# Editing a two-helix minibinder against a sigma-70 region 4 domain

Let's begin with the surface the binder covers. The target is an RNA polymerase sigma-70 region 4 domain-containing protein, possibly one domain of a longer chain. In bacterial sigma factors, region 4 is best known for recognizing the promoter's -35 element. The covered surface runs along an early helix with many basic residues and a tryptophan, continues over the loop and helix that follow, and reaches a distant loop rich in glycine and proline.

Target sequence: MDGKRKINEIKWLLNKRLYTRSRAETGNPELIIDNIDIERAIKDADLTTEERETLRVHYDIVGGDSVKGGPLASQFETSRIVGLSQQTVSYRLKSAHRKIADVYFREEVGV

Starting binder, 92 residues: SKKEWLEEHLKIKKEFYDINVEKFKEATEELAEAEEKFAELIEEGSEGSFEEMKEVRKEINGLKNDKAELQEDKKNYVQMIKEHKAELKKMQ

This is the structural model for those sequences.
């Protein structure tokens, strides 16, 4: 799997995490495993405090009726919440995705 | 099982594709409104509109970036869905 596809897989796992949480809790083992694996990768990635906050705002901030799947705050909305330029948000997310992917896909290579 | 994993992921990715299309439509509408507002501010040309023009321009640029990100995500969902369907077909 090439580096771009790895990044896209991480983005999808992050996008779907909160959307699928209820289904995972009701006994869908494939979704439970996905969530365990991505949460471990986030924990074990060497993310800066700034990267963690940007990631949380982009993927995990829930407005009132806005749990719709995918990023809940766009990059523009994220930039307003964290008080940074949109380019800085984009850069931090790119860095975070790469670090998470490096951890997440390590087990596929480590045969 | 691998089949069950593929079937569940295919179902969810189709849902995310539909959400993406809706978010793109919403962003398109917001961008059109912001562009109309910016044109109105230019026509007014008042000293007091400069700060508002700056904020509307930031919104326009942010919405354009958001639309580009949605298009990239859409392409990725289409590709993942295609791959999952092909793998499921091989299992039948």
């Amino acid at each position: 799997m090439d580096g771009k596809r790895k990044i896209n897989e991480i983005k999808w796992l992050l996008n779907k995490r909160l959307y699928t949480r209820s289904r995972a809790e009701t006994g869908n083992p494939e979704l439970i495993i996905d969530n365990i694996d991505i949460e471990r990768a986030i924990k074990d990635a060497d993310l800066t405090t700034e990267e963690r906050e940007t990631l949380r705002v982009h993927y995990d901030i829930v407005g009132g009726d806005s749990v719709k799947g995918g990023p809940l705050a766009s990059q523009f909305e994220t930039s307003r919440i964290v008080g940074l330029s949109q380019q800085t948000v984009s850069y931090r997310l790119k860095s975070a995705h790469r670090k998470i992917a490096d951890v997440y896909f390590r087990e596929e290579v480590g045969v | 099982s691998k089949k069950e994993w593929l079937e569940e992921h295919l179902k969810i990715k189709k849902e995310f594709y539909d959400i993406n299309v809706e978010k793109f439509k919403e962003a398109t509408e917001e961008l059109a409104e912001a562009e109309e507002k910016f044109a109105e501010l230019i026509e007014e040309g008042s000293e007091g509109s400069f700060e508002e023009m700056k904020e509307v321009r930031k919104e326009i640029n942010g919405l354009k970036n958001d639309k580009a990100e949605l298009q990239e995500d859409k392409k990725n969902y289409v590709q993942m869905i295609k791959e999952h369907k092909a793998e499921l077909k091989k299992m039948q």

Everything that follows, structures and outcomes alike, was computed; none of it was measured at the bench.

In the starting model, two binder helices lay across that surface. On helix 1, the binder's Ile12 and Phe16 sat around the target's Tyr19, with Phe16 also reaching Gly69 and Gly70. On helix 2, acidic residues faced basic ones: the binder's Glu72, Asp73 and Glu83 formed salt bridges with the target's Lys4, Lys11 and Arg5. The binder's Asp66 held the target's Ser74. Each step below was compared with the running best, and each edit is stated before its outcome, so there is time to guess.

## Step 1: D73F

The binder's Asp73, on helix 2, formed a salt bridge with the target's Lys11. The edit put phenylalanine there.

Benchmarked against the running best, the D73F variant was predicted to rank far lower for binding, so the start stayed in place. The model could not settle on a placement for this variant, which leaves no new contacts to read. Phenylalanine cannot replace a charge pair with Lys11, and that may have contributed, but the contacts cannot confirm it.

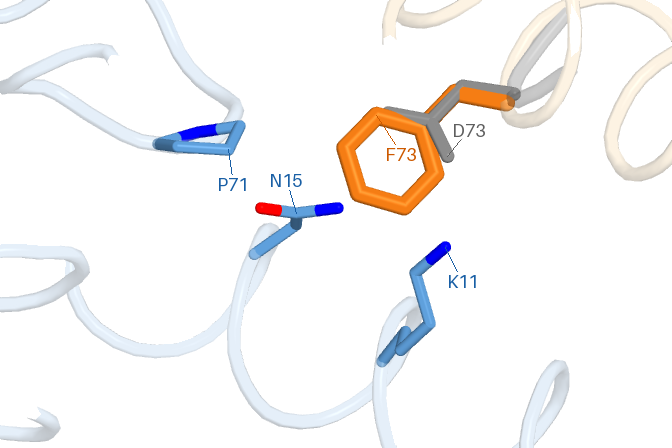
D73F laid onto the earlier design's pose, with the old side chain in gray, the new one in orange, and the target's Lys11, Asn15 and Pro71 in blue. Each close-up shows one of several predicted models, with close polar atoms joined by dashes; some don't hold up in repeat predictions, and the text doesn't count them.

## Step 2: H9N and N76F

Two edits came together. The binder's His9, on helix 1, hydrogen-bonded to the target's Asp34. The binder's Asn76, on helix 2, hydrogen-bonded to the target's Asn8 and lay against it.

H9N with N76F, and the predicted consequence for complex formation with the target: a gain. Both edits were carried forward. The new Asn9 hydrogen-bonded to the target's Lys16 instead, while Phe76 spread over Asn8, Glu9 and Trp12. The binder's Glu8 lost its hydrogen bond to Asn28, and Ile12 lost its contact with Thr20. An aromatic ring beside Trp12 is a plausible source of the gain, though this step alone could not separate the two edits.

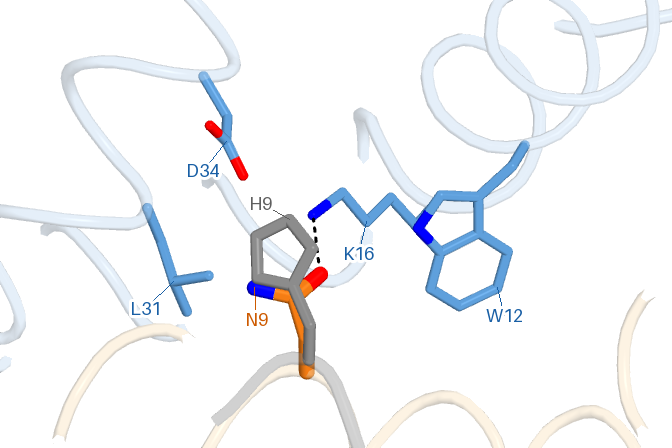
Close-up of H9N, with the target's Trp12, Lys16, Leu31 and Asp34.

## Step 3: W5Y

The binder's Trp5, near the start of helix 1, lay against the target's Glu30 and Asp34 and hydrogen-bonded to Asp34. The edit made it tyrosine.

Under W5Y, the modelled interface became neither stronger nor weaker, and the running best kept Trp5. Tyr5 held on to both neighbors and to the hydrogen bond with Asp34, and added a contact with Leu31. The backbone hydrogen bond from the binder's Ser1 to Glu30 disappeared. Tyrosine is also aromatic and can also hydrogen-bond, which probably explains the even result.

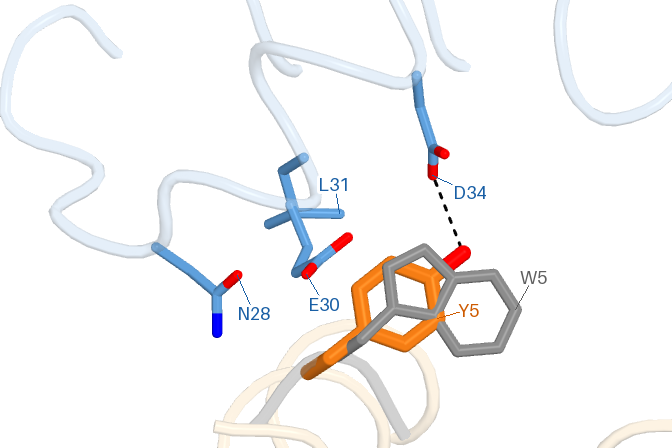
Close-up of W5Y, with the target's Asn28, Glu30, Leu31 and Asp34.

## Step 4: E8D and K58I

The binder's Glu8, on helix 1, rested against the target's Leu31. Its Lys58, on helix 2, only grazed the target's Phe76. The edits gave aspartate at 8 and isoleucine at 58.

Under E8D with K58I, predicted affinity for the target held steady, and neither edit was kept. Asp8 hydrogen-bonded to the target's Asn28 in place of the contact with Leu31. Ile58 remained at the fringe of Phe76, just as lysine had. The likely reason is modest: position 8 kept its negative charge, and position 58 had little contact to lose.

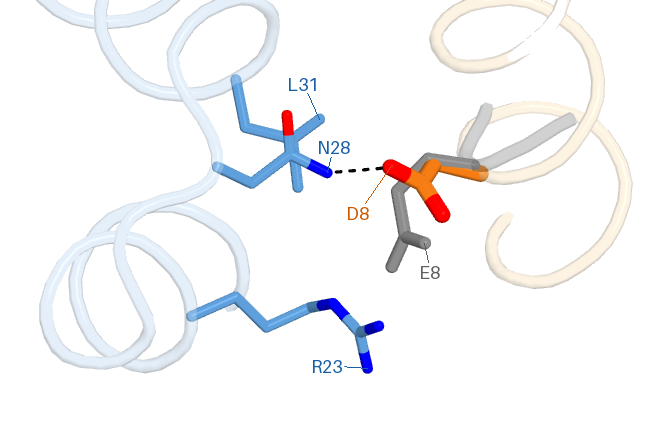
Close-up of E8D, with the target's Arg23, Asn28 and Leu31.

## Step 5: N65S and M80W

Both positions are on helix 2. The binder's Asn65 hydrogen-bonded to the target's Gln75 and Gln86 and lay against Gln86. Its Met80 touched Arg5. The edits brought in serine and tryptophan.

Benchmarked against the running best, the N65S and M80W variant was predicted to rank equally for binding, so the running best was unchanged. Ser65 kept only the hydrogen bond to Gln86. Trp80 covered the target's Asn8, Glu9 and Trp12 and hydrogen-bonded to Glu9. Meanwhile the binder's Phe76 gave up Glu9 and moved toward Lys4 and Arg5. The large new ring seems to have taken over ground that Phe76 already held, so contact was traded more than added.

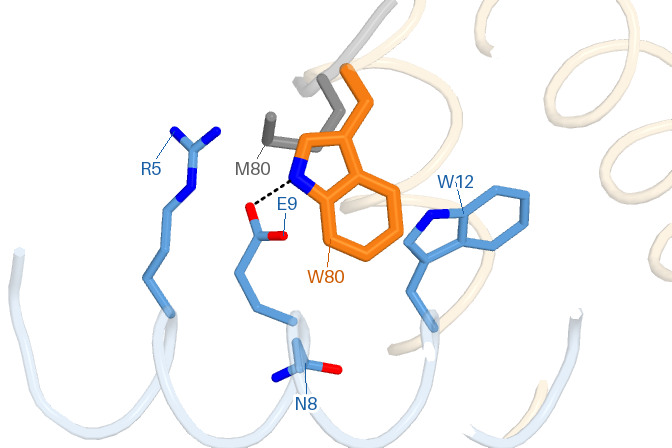
Close-up of M80W, with the target's Arg5, Asn8, Glu9 and Trp12.

## Step 6: N9Q

The binder's Asn9, which had arrived with step 2, hydrogen-bonded to the target's Lys16. The edit lengthened it to glutamine.

N9Q, and the predicted consequence for complex formation with the target: no difference. Asn9 stayed. Gln9 hydrogen-bonded to the target's Trp12 in place of Lys16. Both side chains end in the same amide group, and one hydrogen bond was exchanged for another, which fits a flat result.

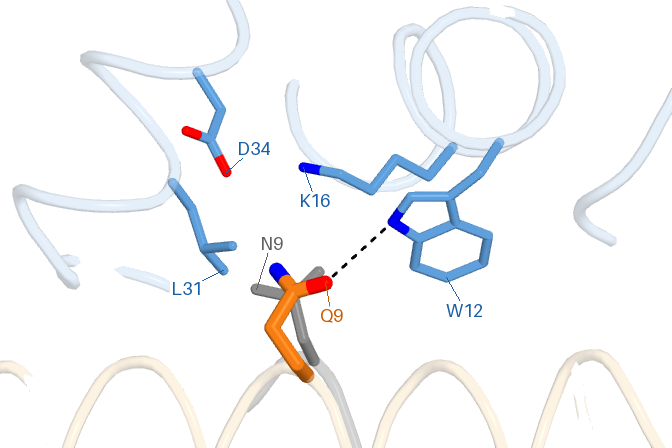
Close-up of N9Q, with the target's Trp12, Lys16, Leu31 and Asp34.

## Step 7: F76K

The binder's Phe76 lay across the target's Asn8, Glu9 and Trp12. The edit replaced it with lysine and changed nothing else.

Under F76K, the interface was predicted to become much weaker, and Phe76 was retained. The model found no placement it could trust, so there are no new contacts to describe. A likely reason is charge: lysine brings a positive group to a stretch of target helix that already carries Arg5 and Lys11.

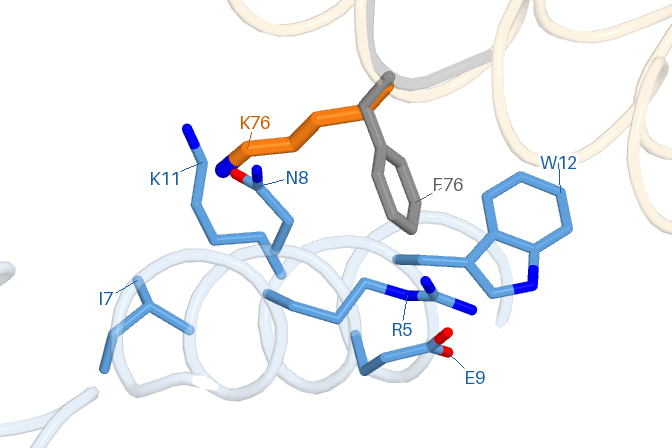
F76K laid onto the earlier design's pose, with the target's Arg5, Ile7, Asn8, Glu9, Lys11 and Trp12.

## Step 8: E26S and D66E

The binder's Glu26, on helix 1, came only marginally near the target's Lys68. Its Asp66, on helix 2, was far busier: it lay against Ser74, hydrogen-bonded to it, and also hydrogen-bonded to the backbone of Gln75 and Phe76. The edits were serine at 26 and glutamate at 66.

Under E26S with D66E, predicted affinity for the target went down sharply, and both edits were dropped. Ser26 touched the target's Val67. Glu66 still lay against Ser74, but its hydrogen bonds were gone. Nearby, the binder's Asn65 lost its hydrogen bond to Gln75, and Glu69 exchanged a salt bridge with Lys11 for a hydrogen bond to Gln75. Glutamate has the same charge as aspartate but is longer, and that extra length may have upset the bonding at this loop. The pair was not separated, so this remains a suspicion.

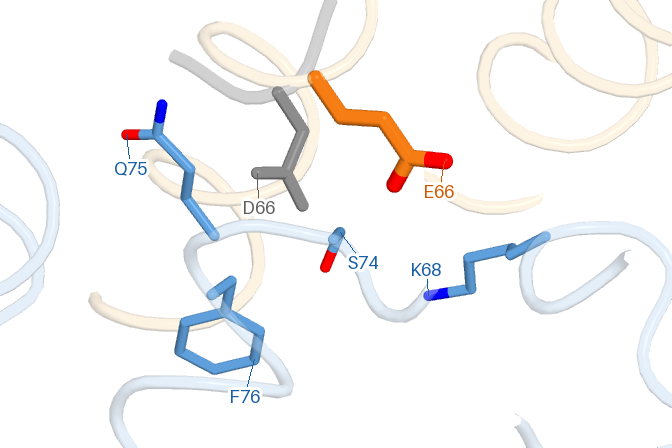
Close-up of D66E, with the target's Lys68, Ser74, Gln75 and Phe76.

## Step 9: K13Y and E26D

Both edits were on helix 1. The binder's Lys13 lay against the target's Trp12, and Glu26 was again only marginally close to Lys68. They became tyrosine and aspartate.

Benchmarked against the running best, the K13Y and E26D variant was predicted to rank equally for binding, and the running best stood. Tyr13 kept its contact with Trp12 and added a hydrogen bond to it. Asp26 had no lasting contact with the target. The binder's Trp5 lost its hydrogen bond to Asp34. That loss may have offset the gain at Trp12.

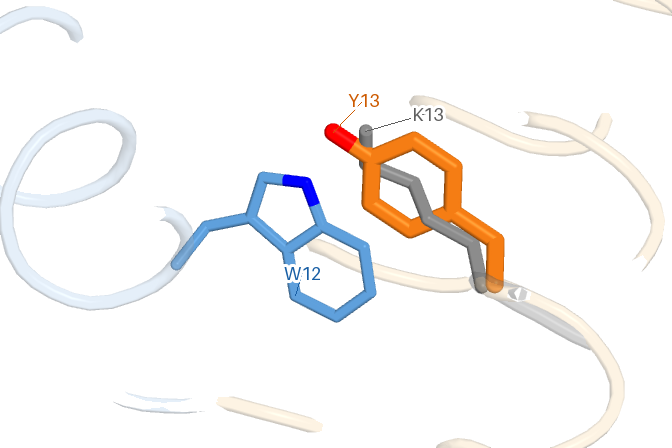
Close-up of K13Y, with the target's Trp12.

## Step 10: W5F and F76Y

Two aromatic residues were exchanged for other aromatics. The binder's Trp5 touched the target's Glu30 and Asp34 and hydrogen-bonded to Asp34. Its Phe76 covered Asn8, Glu9 and Trp12.

W5F with F76Y, and the predicted consequence for complex formation with the target: a large loss. Neither edit was adopted. Again the model offered no dependable placement. Phe5 has no polar group to offer Asp34, and Tyr76 brings a hydroxyl to a spot where a plain ring had sat. Either change could matter, and nothing here tells them apart.

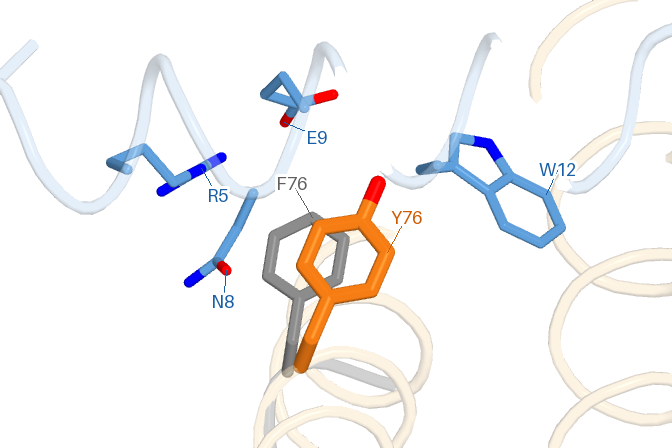
F76Y laid onto the earlier design's pose, with the target's Arg5, Asn8, Glu9 and Trp12.

## Step 11: E30G

The binder's Glu30, further along helix 1, lay against the target's Lys68 and formed a salt bridge with it. The edit cut it back to glycine.

Under E30G, the modelled interface became neither stronger nor weaker, and Glu30 was left in place. Gly30 touched nothing steadily. The binder's Glu15 lost its salt bridge with the target's Arg23, and Asp66 lost its contact with Ser74. The binder's own Lys11 also no longer sat close to Arg23, easing a clash of like charges. That relief may have helped balance the losses.

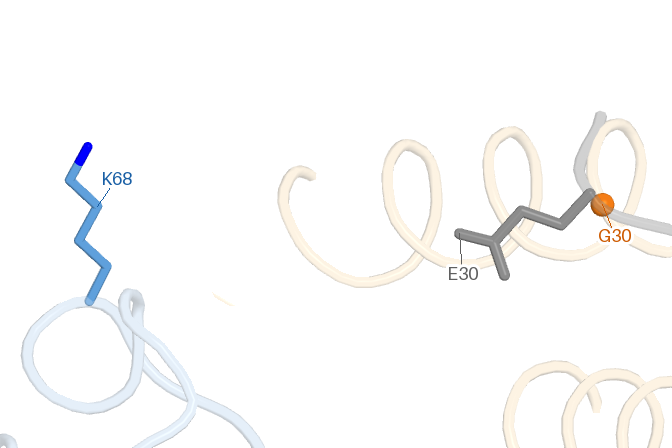
Close-up of E30G, with the target's Lys68.

## Step 12: E59F and E83H

Both positions are on helix 2. The binder's Glu59 lay against the target's Phe76, and its Glu83 formed a salt bridge with the target's Arg5. The edits brought in phenylalanine and histidine.

Under E59F with E83H, predicted affinity for the target went down by a wide margin, and the running best was kept. Neither new side chain found a steady partner on the target, and the binder's Asp66 lost its contact with Ser74. Histidine lacks the negative charge that had paired with Arg5, a reasonable suspect, but the two edits were never tested apart.

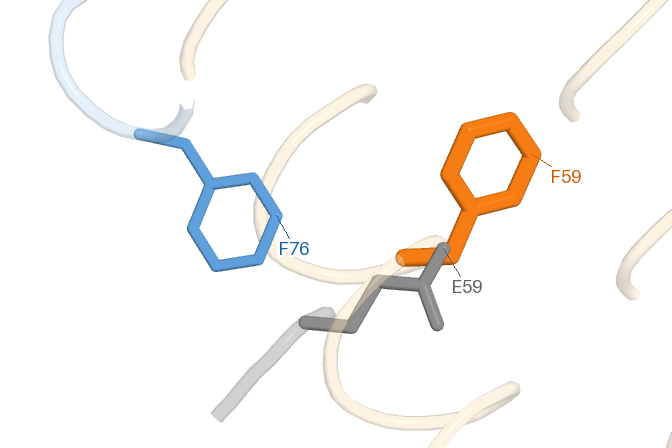
Close-up of E59F, with the target's Phe76.

## Step 13: E8W and E83Q

The binder's Glu8, on helix 1, rested against the target's Leu31. Its Glu83, on helix 2, formed the salt bridge with Arg5. They became tryptophan and glutamine.

Benchmarked against the running best, the E8W and E83Q variant was predicted to rank far lower for binding, and both glutamates stayed. The model reached no reliable placement. Glutamine is close to glutamate in size but uncharged, so the pairing with Arg5 would be lost. The bulk of Trp8 is an equally open explanation.

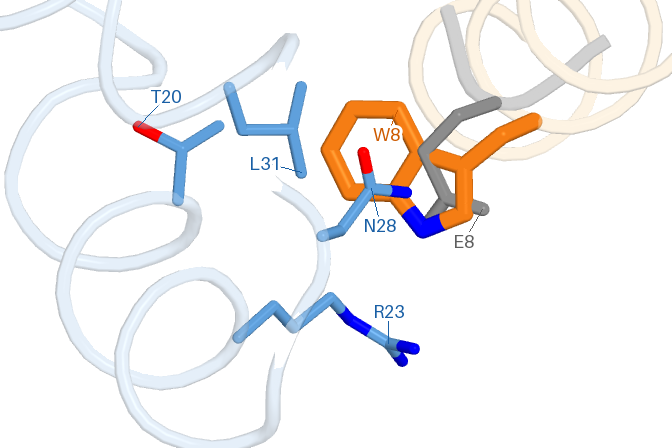
E8W laid onto the earlier design's pose, with the target's Thr20, Arg23, Asn28 and Leu31.

## Step 14: D73F, on the newer background

The edit from step 1 came back, this time on a binder already carrying Asn9 and Phe76. Asp73 still formed its salt bridge with the target's Lys11.

D73F, and the predicted consequence for complex formation with the target: a gain. It joined H9N and N76F in the running best. Phe73 lay against the target's Lys11 and Leu72. Around it, the binder's Ile12 regained Thr20, Ile19 touched Tyr19, and Asn20 touched Leu72. Some polar contacts went: Asn9 to Lys16, and Asp66 to the backbone of Phe76. Glu69 also lost its contact with Gln75. A nonpolar ring meeting Leu72 probably paid for the lost charge pair. Why the same edit failed on the starting design is not something the contacts explain; only the background at positions 9 and 76 had changed.

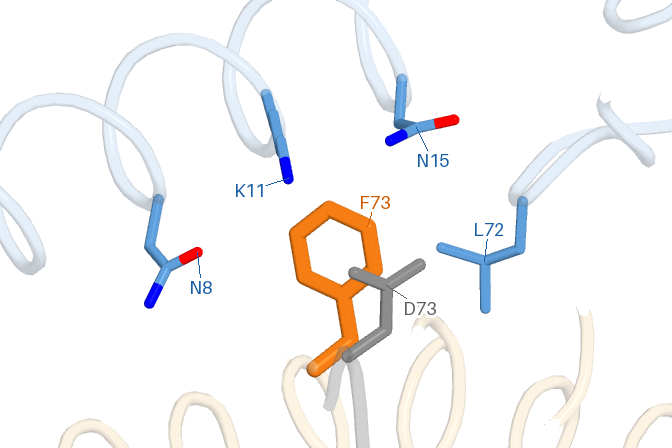
Close-up of D73F, with the target's Asn8, Lys11, Asn15 and Leu72.

## Step 15: K58D

The binder's Lys58, on helix 2, sat at the margin of the target's Phe76. The edit reversed its charge.

Under K58D, the modelled interface became neither stronger nor weaker, and Lys58 was kept. Asp58 sat at the same margin, while the binder's Ile19 gained a contact with Leu72. A residue with so little contact probably has little influence, whatever its charge.

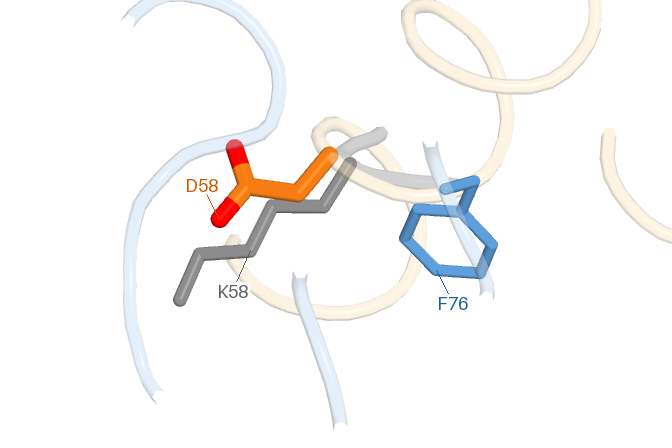
Close-up of K58D, with the target's Phe76.

## Step 16: N20W

The binder's Asn20, on helix 1, lay against the target's Leu72. The edit put tryptophan there.

Under N20W, predicted affinity for the target went down steeply, and Asn20 remained. No trustworthy placement emerged. Tryptophan is far larger than asparagine, and there may simply be no room for it beside this loop.

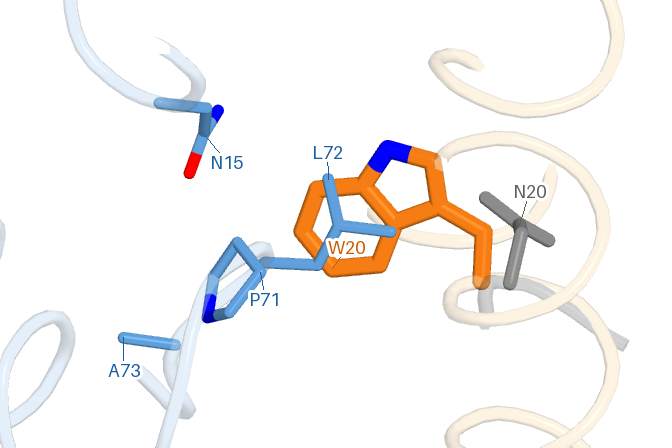
N20W laid onto the earlier design's pose, with the target's Asn15, Pro71, Leu72 and Ala73.

## Step 17: E4K

The binder's Glu4, at the start of helix 1, sat close to the target's Glu30, negative beside negative. The edit made it lysine.

Benchmarked against the running best, the E4K variant was predicted to rank equally for binding, so Glu4 stayed. Lys4 lay against Glu30, and the binder's Ile19 gained Leu72. Opposite charges should suit each other better, yet no benefit appeared. Perhaps the original repulsion was weak.

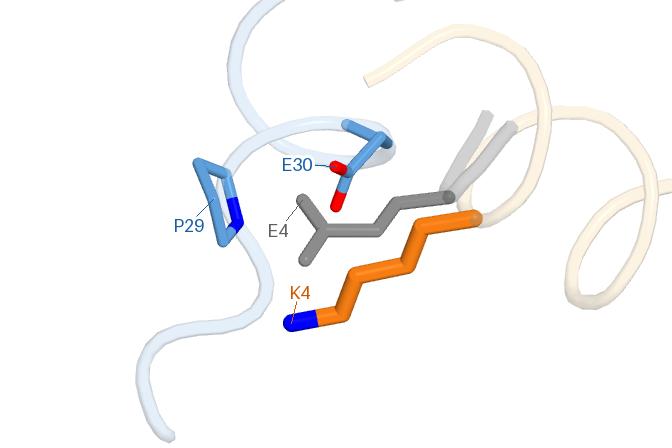
Close-up of E4K, with the target's Pro29 and Glu30.

## Step 18: E8I and K58D

The binder's Glu8 hydrogen-bonded to the target's Asn28 and lay against both Asn28 and Leu31. Lys58 was still at the margin of Phe76. The edits gave isoleucine and aspartate.

E8I with K58D, and the predicted consequence for complex formation with the target: no difference. Neither was taken up. Ile8 kept Leu31 but lost Asn28, Asp58 stayed marginal, and the binder's Ile12 lost Thr20. Since K58D had been neutral alone, E8I was probably close to neutral too, with nonpolar contact at Leu31 making up for the lost hydrogen bond.

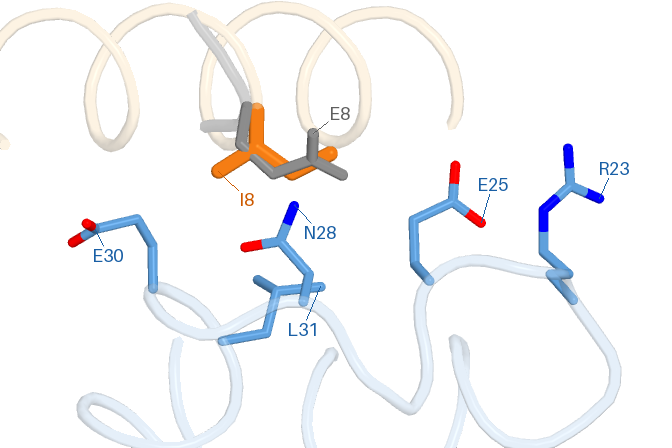
Close-up of E8I, with the target's Arg23, Glu25, Asn28, Glu30 and Leu31.

## Step 19: E8K and F16H

The binder's Glu8 was as before, on Asn28 and Leu31. Its Phe16, in the middle of the helix 1 contact, lay against the target's Trp12, Asn15, Lys16, Tyr19, Pro71 and Leu72. The edits were lysine and histidine.

Under E8K with F16H, the interface was predicted to become much weaker, and both edits were discarded. The model gave no firm placement. Histidine is more polar than phenylalanine and suits a largely nonpolar pocket less well, but E8K also reversed a charge, and the two were not separated.

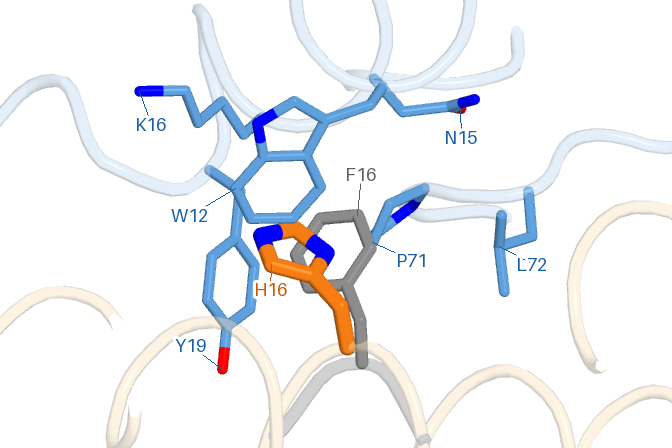
F16H laid onto the earlier design's pose, with the target's Trp12, Asn15, Lys16, Tyr19, Pro71 and Leu72.

## The design that came through

The best design overall was the one reached at step 14, carrying H9N, N76F and D73F. It was predicted to rank far above the start, with a confidently modelled interface.

Final binder: SKKEWLEENLKIKKEFYDINVEKFKEATEELAEAEEKFAELIEEGSEGSFEEMKEVRKEINGLKNDKAELQEFKKFYVQMIKEHKAELKKMQ

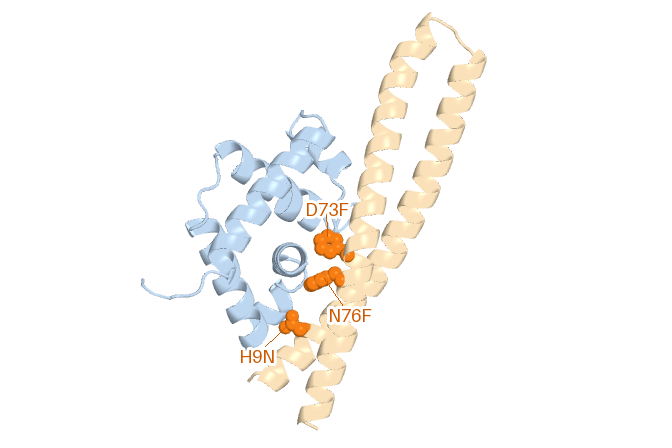
The whole final complex, with the target in pale blue, the binder in pale orange, and the side chains that differ from the start as orange spheres.

## What this target wants from a binder

The predictions favor a nonpolar center with charged and polar contacts around it. The center is the target's Trp12, Tyr19 and Leu72. On the binder, Phe16, Ile12, Phe73 and Phe76 serve it, with Tyr77 alongside.

Position 76 favors phenylalanine. Lysine alone was predicted to be badly tolerated, and tyrosine fell in a pair with W5F. Position 73 favors phenylalanine too, but only on the newer background. Phenylalanine also looks best left at 16, though its one replacement came with E8K.

Around the center, the predictions favor keeping Glu83 opposite Arg5 and Asp66 at the Ser74 loop. Every variant that altered either one fell sharply, always with a second edit present, so both lessons are probable, not proven. Glu72 opposite Lys4 fits the same logic but was never varied.

Other positions look forgiving. Position 5 accepted tyrosine, position 9 accepted glutamine, and position 8 accepted aspartate or isoleucine in paired edits. Positions 4, 30 and 58 accepted large changes in charge with no predicted effect.

What to avoid, on these predictions, is a positive charge at 76 and a bulky tryptophan at 20. Tryptophan or lysine at 8 deserves caution, since each appeared only in a pair that failed. The broader lesson is to fill the nonpolar center with rings that fit, keep acids facing the basic helix, and retest an edit when its neighbors change.